The target was a DUF4188 domain-containing protein: MPQRPKRQTVDLSGYPDLVVIYLGMRVNALTGVKTLLGFGPKISAAVDAHPDGLLLHENFLLSLHHFGMRQYWRDFDSLEARSRSEPHRIWWRDFLKDSRGTGFWHETYLRSGGIEAVYVDMQSPAGLARFAPLVEPRGAMFTARHRAGLGGTSPGDAESEGEVYSG

The starting binder was a nanobody, numbered sequentially along its chain: QLQLVESGGGLVQPGGSLRLSCEASGSISNIIGRAWYRQAPGKQRELVAWINIGSEAFYADSVKGRFTISRDNAKNTVYLQMNSLRPEDTAIYYCAAQEMTLTSWKLHWGKGTPVTVSS

This is the structural model for those sequences.
């Protein structure tokens, strides 16, 4: 018989004030390539300095011309302190004058608004599981609503996901 | 460790042609772009051409129509075909490789190959 997929979630109890930022830079012209190639290593060096509050930094290739980053911060104050320091402060100042052949976007997510995750058969999970413990879901944790802290009807004391959906 | 080795530079007359090569060896699985830069004496290093893993190329205005960047994935090599060379193209040409992993972003440099365009 085939094995059922193994679902896992994370224990975020150690990260009550977690902040996630997701951002990207799209290259629109050669000057945007120059901008990206000059700035990327500086960001990487800043991450390698292990700034206070930075839990994880992730890079993404969203398309061949569109690069993304995702960062997880202990709290908003630590993120804000870093945003006011170099190199981000200088970059933002200069970007307001001239995008230099790029487009840029970012999104900020706060734990107070609900954060949840699921991992299915992942040997090397990304994201929250890179810094928070992986756990097997139990009871209320079988639904995204409850994992995110949004309340509602609980599936009770089920021991596994199969028990929740076997009815 | 990634290593980049340029070749093909030299002395050429105006209007002539050269083909630069940059062979990459070592760990290349996270290279998402390759580039040629040049640096004339007393000037800042400037981006000349860039090619991504989809083989889309971008060029500086000063070389458009004269230079072509290309890649041969079987040899892990990128080329810069330089036609209609001018004295202002005189510089040391460097290849670069853009490495991006999930957690790191690095720009790797070759040692450079000199190009002189003069009578």
């Amino acid at each position: 018989m085939p094995q059922r997929p193994k679902r896992q979630t994370v224990d975020l109890s150690g990260y009550p004030d977690l902040v996630v930022i997701y951002l990207g830079m799209r290259v629109n012209a050669l000057t945007g390539v120059k901008t990206l190639l000059g700035f990327g290593p500086k960001i990487s060096a800043a991450v390698d300095a292990h700034p206070d509050g930075l839990l994880l930094h992730e890079n993404f290739l969203l398309s061949l011309h569109h690069f993304g980053m995702r960062q997880y911060w202990r709290d908003f104050d630590s993120l804000e302190a870093r945003s006011r320091s170099e190199p981000h402060r200088i970059w933002w100042r200069d970007f307001l004058k001239d995008s230099r052949g790029t487009g840029f976007w970012h999104e900020t997510y706060l734990r107070s608004g609900g954060i949840e995750a699921v991992y299915v058969d992942m040997q090397s999970p990304a994201g929250l599981a890179r810094f928070a413990p992986l756990v097997e879901p139990r009871g209320a944790m079988f639904t995204a609503r409850h994992r995110a802290g949004l309340g509602g009807t609980s599936p009770g004391d089920a021991e596994s996901e199969g028990e929740v959906y076997s009815g | 460790q990634l290593q980049l080795v340029e070749s093909g530079g030299g002395l050429v007359q105006p209007g002539g042609s050269l083909r630069l090569s940059c062979e990459a060896s070592g760990s290349i699985s996270n290279i998402i772009g390759r580039a040629w830069y040049r640096q004339a004496p007393g000037k800042q290093r400037e981006l000349v051409a860039w090619i991504n893993i989809g083989s889309e190329a971008f060029y500086a205005d000063s070389v458009k129509g004269r230079f072509t960047i290309s890649r041969d994935n079987a040899k892990n090599t990128v080329y810069l075909q330089m036609n209609s060379l001018r004295p202002e193209d005189t510089a040391i040409y460097y290849c670069a490789a853009q490495e991006m992993t999930l957690t790191s972003w690095k720009l790797h440099w070759g040692k450079g190959t000199p190009v002189t365009v003069s009578s």

All structures and binding effects here are model predictions, so experiments might show something different.

## Variant 1: Trp105Leu

With Trp105Leu in CDR3, the binder was predicted to bind the target less readily. The tryptophan had rested against target Leu36, Gly40, Pro41 and Phe67, with its backbone hydrogen-bonded to Ser44. The leucine variant could not be placed reliably, but its smaller side chain presumably covered less of this mostly nonpolar patch. Trp105 stayed.

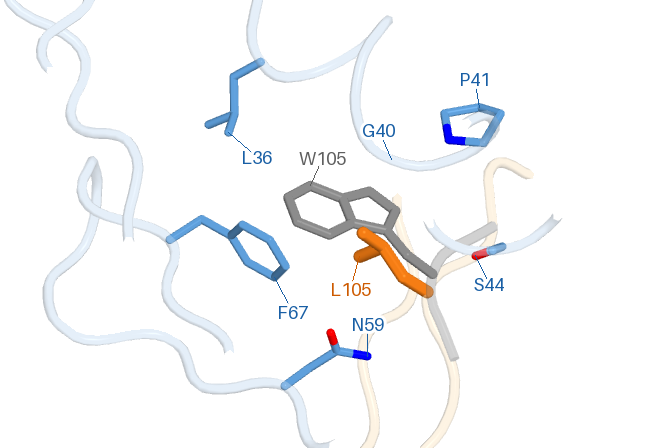
Trp105Leu, with the old side chain in gray, the new one in orange, and target residues including Leu36, Gly40, Pro41 and Phe67 in blue. Throughout, dashed lines are the polar contacts of just the one model drawn; a bond that most other predictions lack is treated as absent in the text.

## Variant 2: Phe58Trp

Phe58Trp in CDR2 was worth a look, because it rearranged contacts while hardly moving predicted binding. Phenylalanine had touched target Ala29, Leu30 and His65, whereas tryptophan lay against Leu30 and Val33. Binder Leu47 also swapped target Leu30 for Leu37, and binder Leu107 reached target Pro41. The gains and losses apparently balanced, and the substitution was not kept.

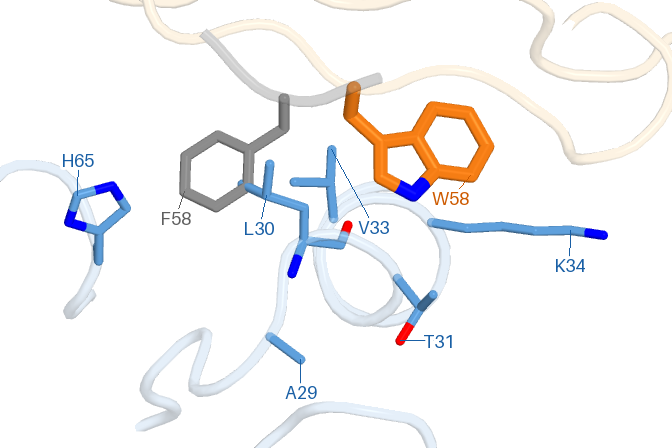
Phe58Trp beside target Ala29, Leu30, Val33 and His65.

## Variant 3: Trp50Leu, Gln98Met and Thr103Gln

Per the model, combining Trp50Leu, Gln98Met and Thr103Gln probably impaired recognition of the target. Trp50 in CDR2 had sat against target Val33. In CDR3, Gln98 had contacted target Leu37, while Thr103 only brushed His57, Asn59 and Arg130. No dependable structure emerged, and the loss could not be assigned to any one substitution. The starting design remained the best so far.

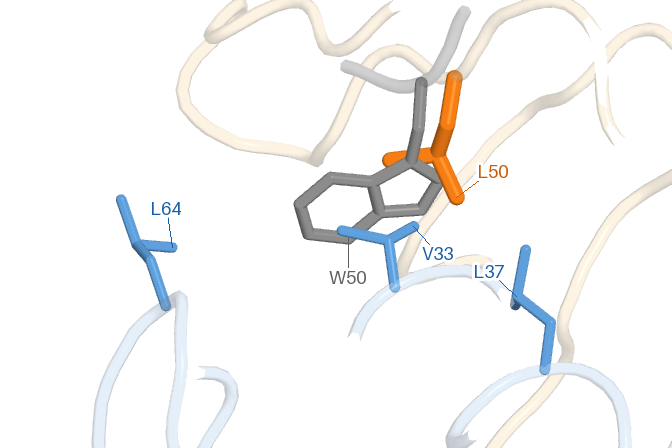
Trp50Leu with target Val33, Leu37 and Leu64.

## Variant 4: Gly54Ala, Leu102Phe and Thr103Asp

Carrying Gly54Ala, Leu102Phe and Thr103Asp, the binder was expected to bind less readily. Gly54 in CDR2 and Thr103 in CDR3 had made only glancing contacts, but Leu102 had leaned on target Glu58 and shared a backbone-to-backbone hydrogen bond with Asn59. With three simultaneous changes and no trustworthy model of the complex, the cause stayed unclear, and the set was dropped.

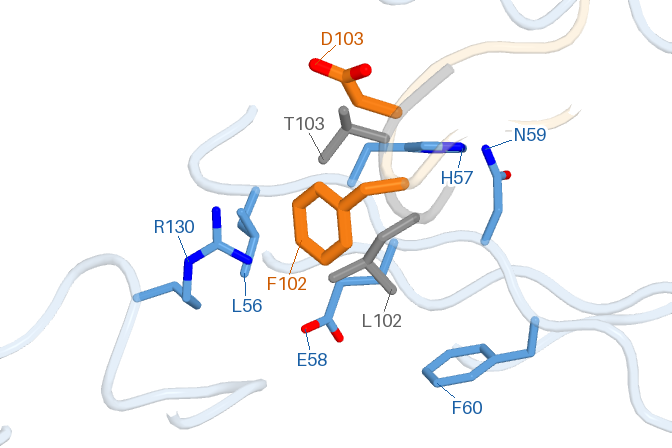
Leu102Phe and Thr103Asp near target His57, Glu58, Asn59 and Arg130.

## Variant 5: Gly54Tyr

Gly54Tyr deserved attention because it impaired predicted binding on its own, although the glycine had only grazed target Leu64. The model found no convincing placement for this variant. Glycine takes little room and allows backbone angles that other residues resist, so tyrosine may have crowded or reshaped CDR2. Gly54 was retained.

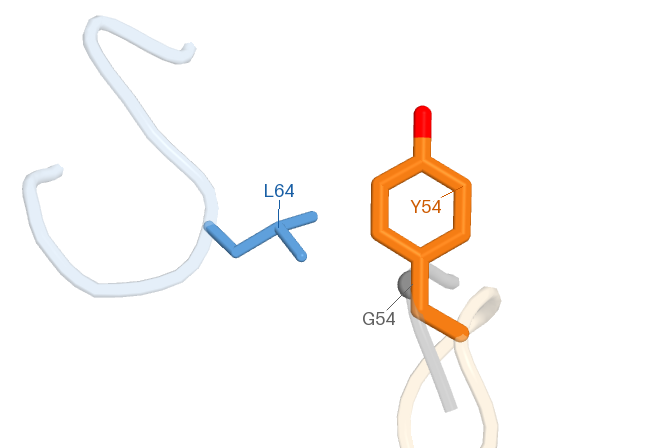
Gly54Tyr next to target Leu64.

## Variant 6: Leu102Tyr

According to the model, Leu102Tyr probably enhanced recognition of the target. Tyrosine preserved both the packing against target Glu58 and the backbone hydrogen bond with Asn59. It added hydrogen bonds to target Glu58 and the backbone of Gly127, along with packing against Ala126. In the framework, binder Leu47 shifted from target Leu30 to Leu37.

Tyrosine offers a ring for packing and a hydroxyl for hydrogen bonding, a combination that seemed to suit this partly polar site. This variant became the best design so far.

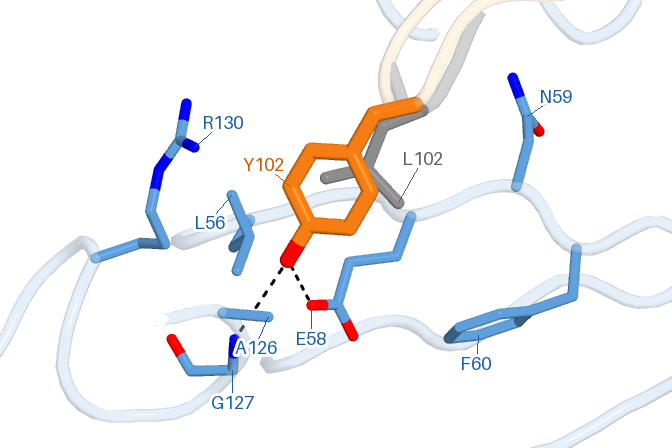
Leu102Tyr among target Glu58, Asn59, Ala126 and Gly127.

## Variant 7: Tyr102Pro

After Tyr102Pro, the binder was predicted to bind less readily than the tyrosine version. The backbone hydrogen bond with target Asn59 survived, and binder Leu47 regained target Leu30, but the interactions with Glu58, Ala126 and Gly127 disappeared. Proline has neither tyrosine's reach nor its hydroxyl, which likely explained the decline. Tyr102 stayed.

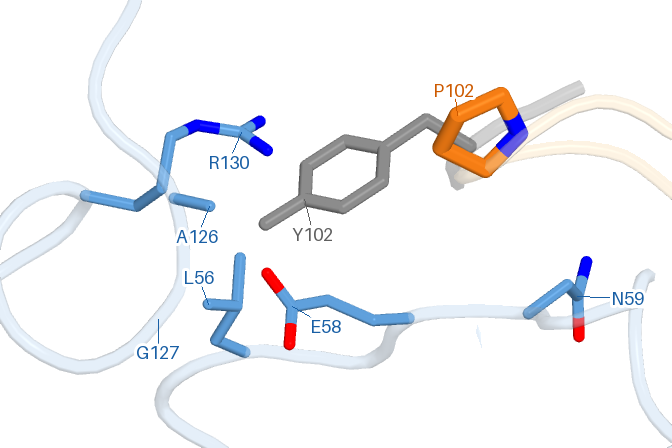
Tyr102Pro with target Glu58, Asn59, Ala126 and Gly127.

## Variant 8: Tyr102Trp

Tyr102Trp was informative because it weakened predicted binding despite keeping an aromatic ring. The complex was too uncertain to read new contacts from. Tryptophan is bulkier and lacks the hydroxyl, so it may have been unable to reproduce tyrosine's hydrogen bonds to target Glu58 and Gly127. It was not adopted.

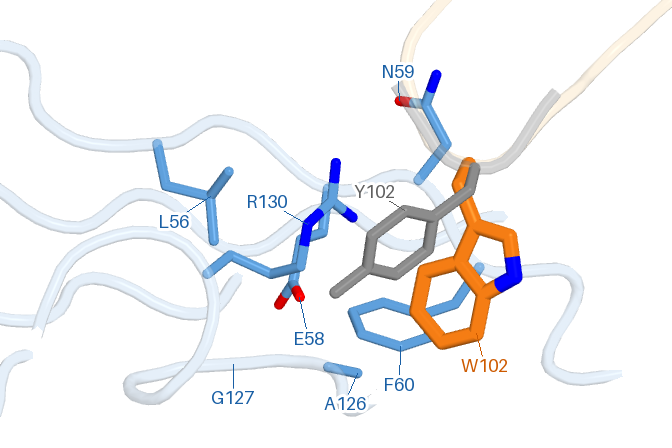
Tyr102Trp near target Glu58, Asn59, Ala126 and Gly127.

## Variant 9: Ile53Ser

Per the model, Ile53Ser in CDR2 probably left recognition of the target intact. Isoleucine had nestled against target Leu64, which the smaller, polar serine scarcely reached. That hydrophobic contact therefore seemed to contribute little. The best design so far kept Ile53.

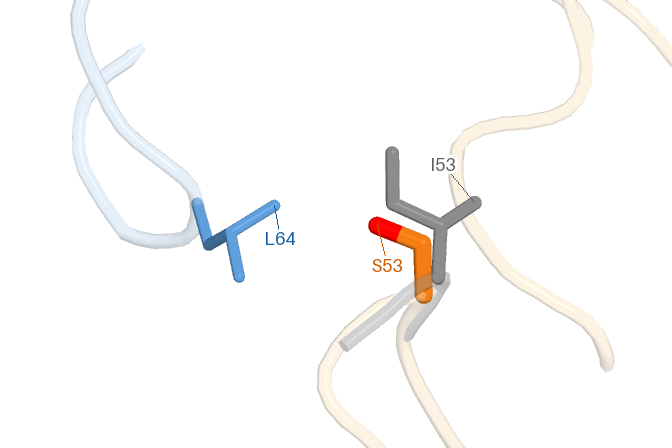
Ile53Ser beside target Leu64.

## Variant 10: Gln98Met

With Gln98Met in CDR3, the binder was predicted to bind far more readily. Methionine kept glutamine's contact with target Leu37 and also reached Pro41. Binder framework residue Tyr37 now met target Leu37, and binder Asn52 gained a hydrogen bond to target His65. Meanwhile, binder Leu47 moved from target Leu37 back to Leu30, and binder Met100 lost target Phe67.

Replacing a polar amide with a flexible, nonpolar side chain plausibly made a better match for the leucine and proline on this helical surface. The same substitution had been part of variant 3, where its companions may have masked a benefit, although that variant also lacked Tyr102. Met98 was carried forward with Tyr102.

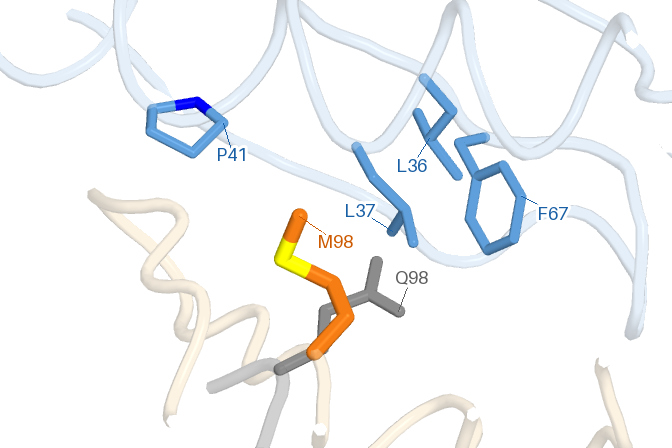
Gln98Met facing target Leu36, Leu37, Pro41 and Phe67.

## Variant 11: Gly54Pro

Gly54Pro was worth examining because it sharply impaired predicted binding. Proline made fuller contact with target Leu64 than glycine had, but binder Tyr37 lost target Leu37, and binder Leu47 gave up Leu30 and Val33 in exchange for Leu37. The rigid ring may have altered CDR2 enough to shift how the framework sat. As with tyrosine, this suggested a need for glycine's small size or backbone freedom, and Gly54 stayed.

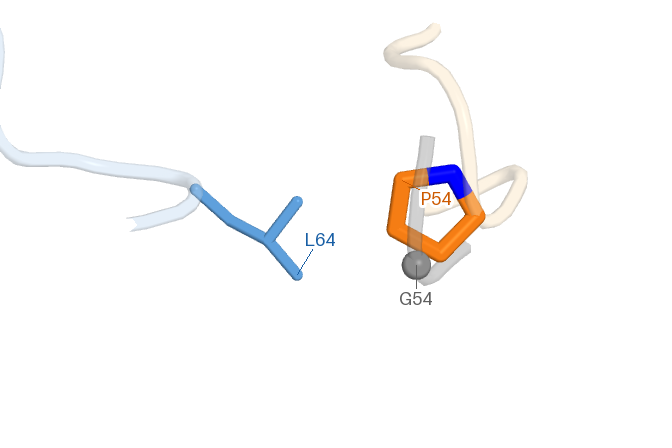
Gly54Pro next to target Leu64.

## Variant 12: Ile53Ser alongside Met98

In the model, Ile53Ser probably left recognition about the same on the design containing Met98, too. Packing against target Leu64 again faded to a light touch, and neighboring binder Asn52 also lost its contact with that residue. Leu64 looked like a minor part of the site, and the best design so far was unchanged.

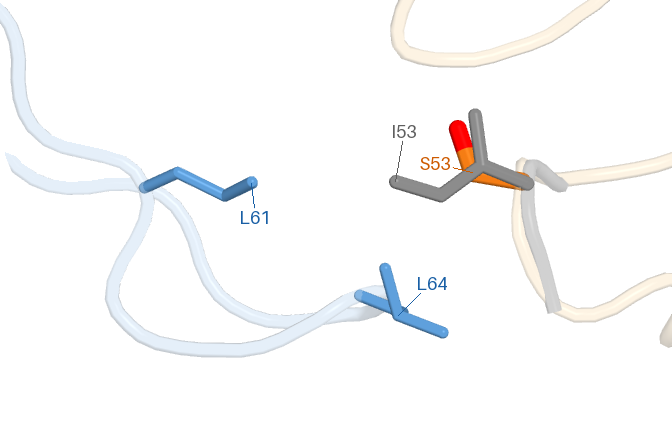
Ile53Ser with target Leu61 and Leu64.

## Variant 13: Asn52Val

With Asn52Val in CDR2, the binder was expected to bind much less readily. Asparagine had contacted target Leu64 and His65 and formed a hydrogen bond to the histidine. Valine, whose side chain cannot hydrogen-bond, kept only the packing against His65. Since the Leu64 contact had vanished harmlessly in variant 12, the missing hydrogen bond or valine's branched shape was the likelier cause. Asn52 was retained.

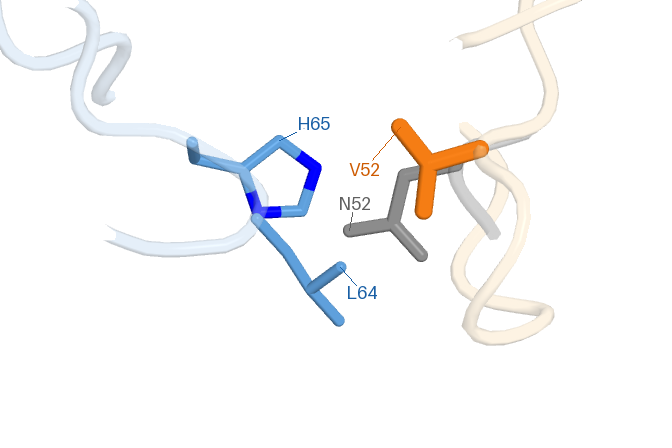
Asn52Val beside target Leu64 and His65.

## Variant 14: Trp105Leu alongside Met98 and Tyr102

Trp105Leu merited a second look, because it severely impaired predicted binding in this background. Tryptophan had spanned target Leu36, Gly40, Pro41, Asn59 and Phe67 and hydrogen-bonded to Asn59. Leucine held on to just Gly40 and the backbone hydrogen bond to Ser44. The broad indole ring appeared to bridge the target's helix and strands in a way leucine could not, so Trp105 stayed.

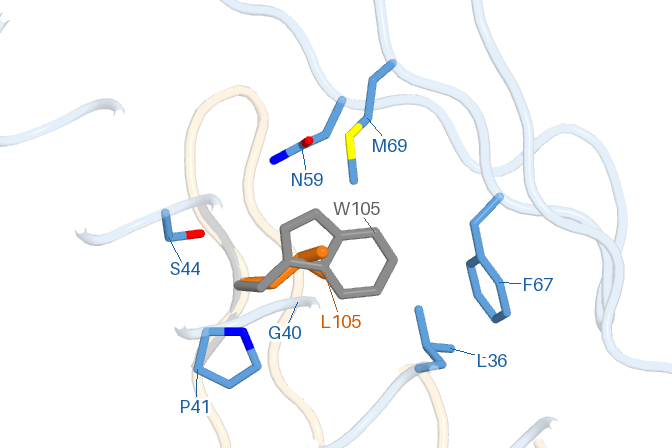
Trp105Leu among target Leu36, Gly40, Pro41, Ser44, Asn59 and Phe67.

## Variant 15: Ser104Leu

Per the model, Ser104Leu in CDR3 probably impaired recognition by a large margin. Serine's backbone hydrogen bond to target Asn59 was lost, and leucine merely skimmed Ser44 and Asn59. Binder Trp105 also lost target Pro41, and binder Asn52 stopped packing against Leu64 and His65. New contacts from binder Leu47 to target Leu37 and binder Met100 to target Phe67 did not compensate. The bulkier side chain may have pushed the loop's backbone out of position, and it was dropped.

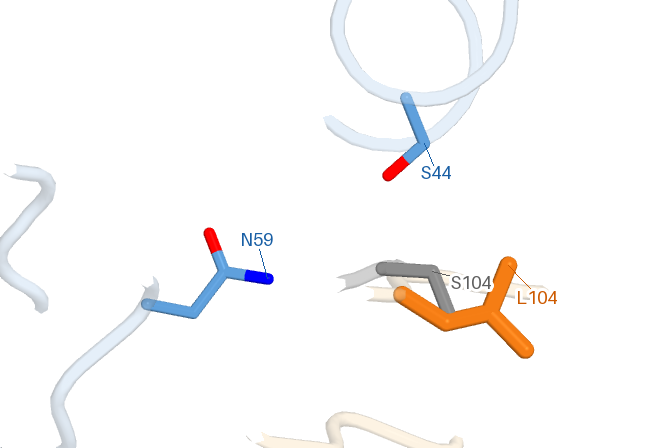
Ser104Leu near target Ser44 and Asn59.

## Variant 16: Ile53Ser, Glu56Lys and Ser104Ala

Carrying Ile53Ser, Glu56Lys and Ser104Ala, the binder was predicted to bind more readily. In CDR2, Ser53 only brushed target Leu64, and Lys56 had no lasting contact where glutamate had lain against target His65. In CDR3, Ala104 preserved the backbone hydrogen bond to target Asn59. Binder Met100 regained target Phe67, while binder Asn52 lost its packing against Leu64 and His65.

These contacts did not readily explain the gain. Ile53Ser had been neutral alone, and the other two were never isolated, so none could take the credit. The result did suggest that position 104 could do without a hydroxyl if it stayed small. All three substitutions were carried forward.

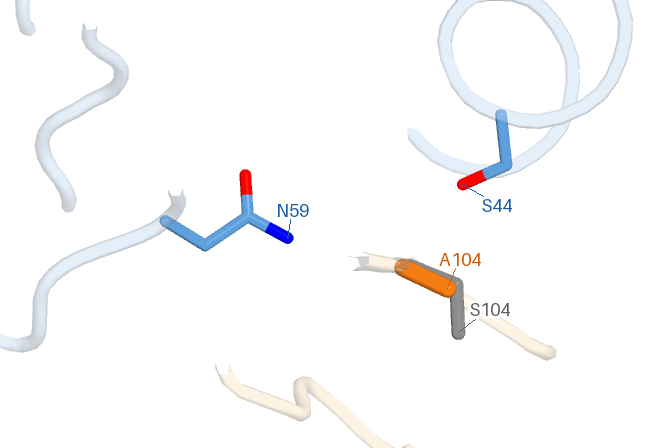
Ser104Ala near target Ser44 and Asn59.

## Variant 17: Tyr59Lys

Tyr59Lys in CDR2 was worth noting because it added a positive charge with little effect on predicted binding. Both tyrosine and lysine only grazed target Leu30, so there was apparently little interaction to lose or gain. The substitution was not kept.

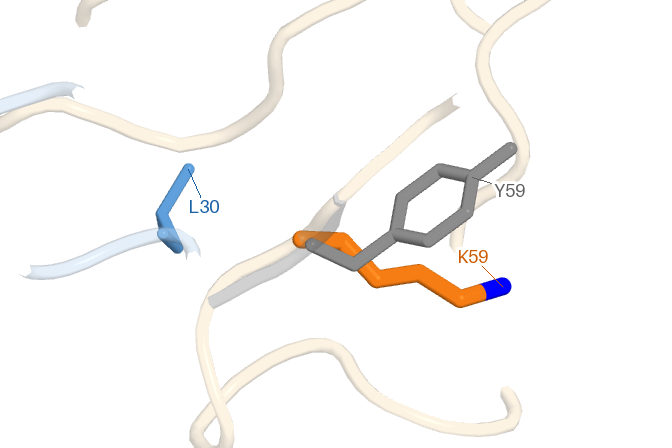
Tyr59Lys beside target Leu30.

## Variant 18: Tyr59Arg

According to the model, Tyr59Arg probably left recognition intact as well. Arginine made the same marginal contact with target Leu30, consistent with a tolerant position at the edge of the interface. Tyr59 stayed.

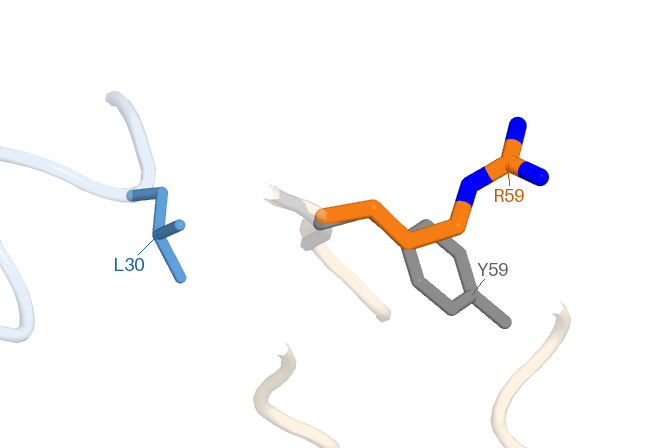
Tyr59Arg beside target Leu30.

## The resulting design

Variant 16 was the best overall, with far better predicted binding than the start and a confidently modelled interface. It carried Ile53Ser, Glu56Lys, Gln98Met, Leu102Tyr and Ser104Ala.

Its sequence was: QLQLVESGGGLVQPGGSLRLSCEASGSISNIIGRAWYRQAPGKQRELVAWINSGSKAFYADSVKGRFTISRDNAKNTVYLQMNSLRPEDTAIYYCAAMEMTYTAWKLHWGKGTPVTVSS

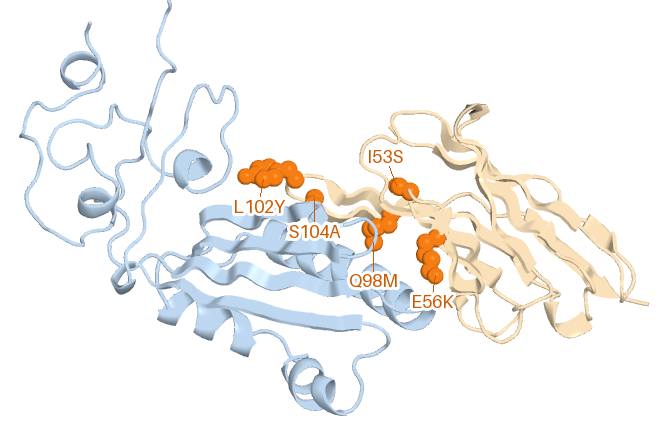
The whole final complex, with the target in pale blue, the binder in pale orange, and side chains that differ from the start as orange spheres.

For this target, the predictions favored nonpolar coverage of the helical surface from Leu30 to Pro41. Binder Tyr37, Leu47, Trp50, Phe58 and Leu107 supplied much of it, and methionine at 98 was strongly preferred to glutamine. Along the target's strands, the favored design had binder Met100 against Phe60, Leu61 and Phe67, with backbone hydrogen bonds from binder positions 101, 102 and 104 to target Asn59.

Elsewhere in the binder, the predictions favored tryptophan at 105 to span helix and strands, tyrosine at 102 to combine packing with hydrogen bonds, and a small residue at 104. In CDR2 they favored glycine at 54 and asparagine over valine at 52, although Asn52 was not among the final design's main contacts. Positions 53, 58 and 59 tolerated the changes tried. The substitutions to avoid, as modelled, were leucine at 104 or 105, proline or tryptophan at 102, valine at 52, and a bulky or rigid residue at 54.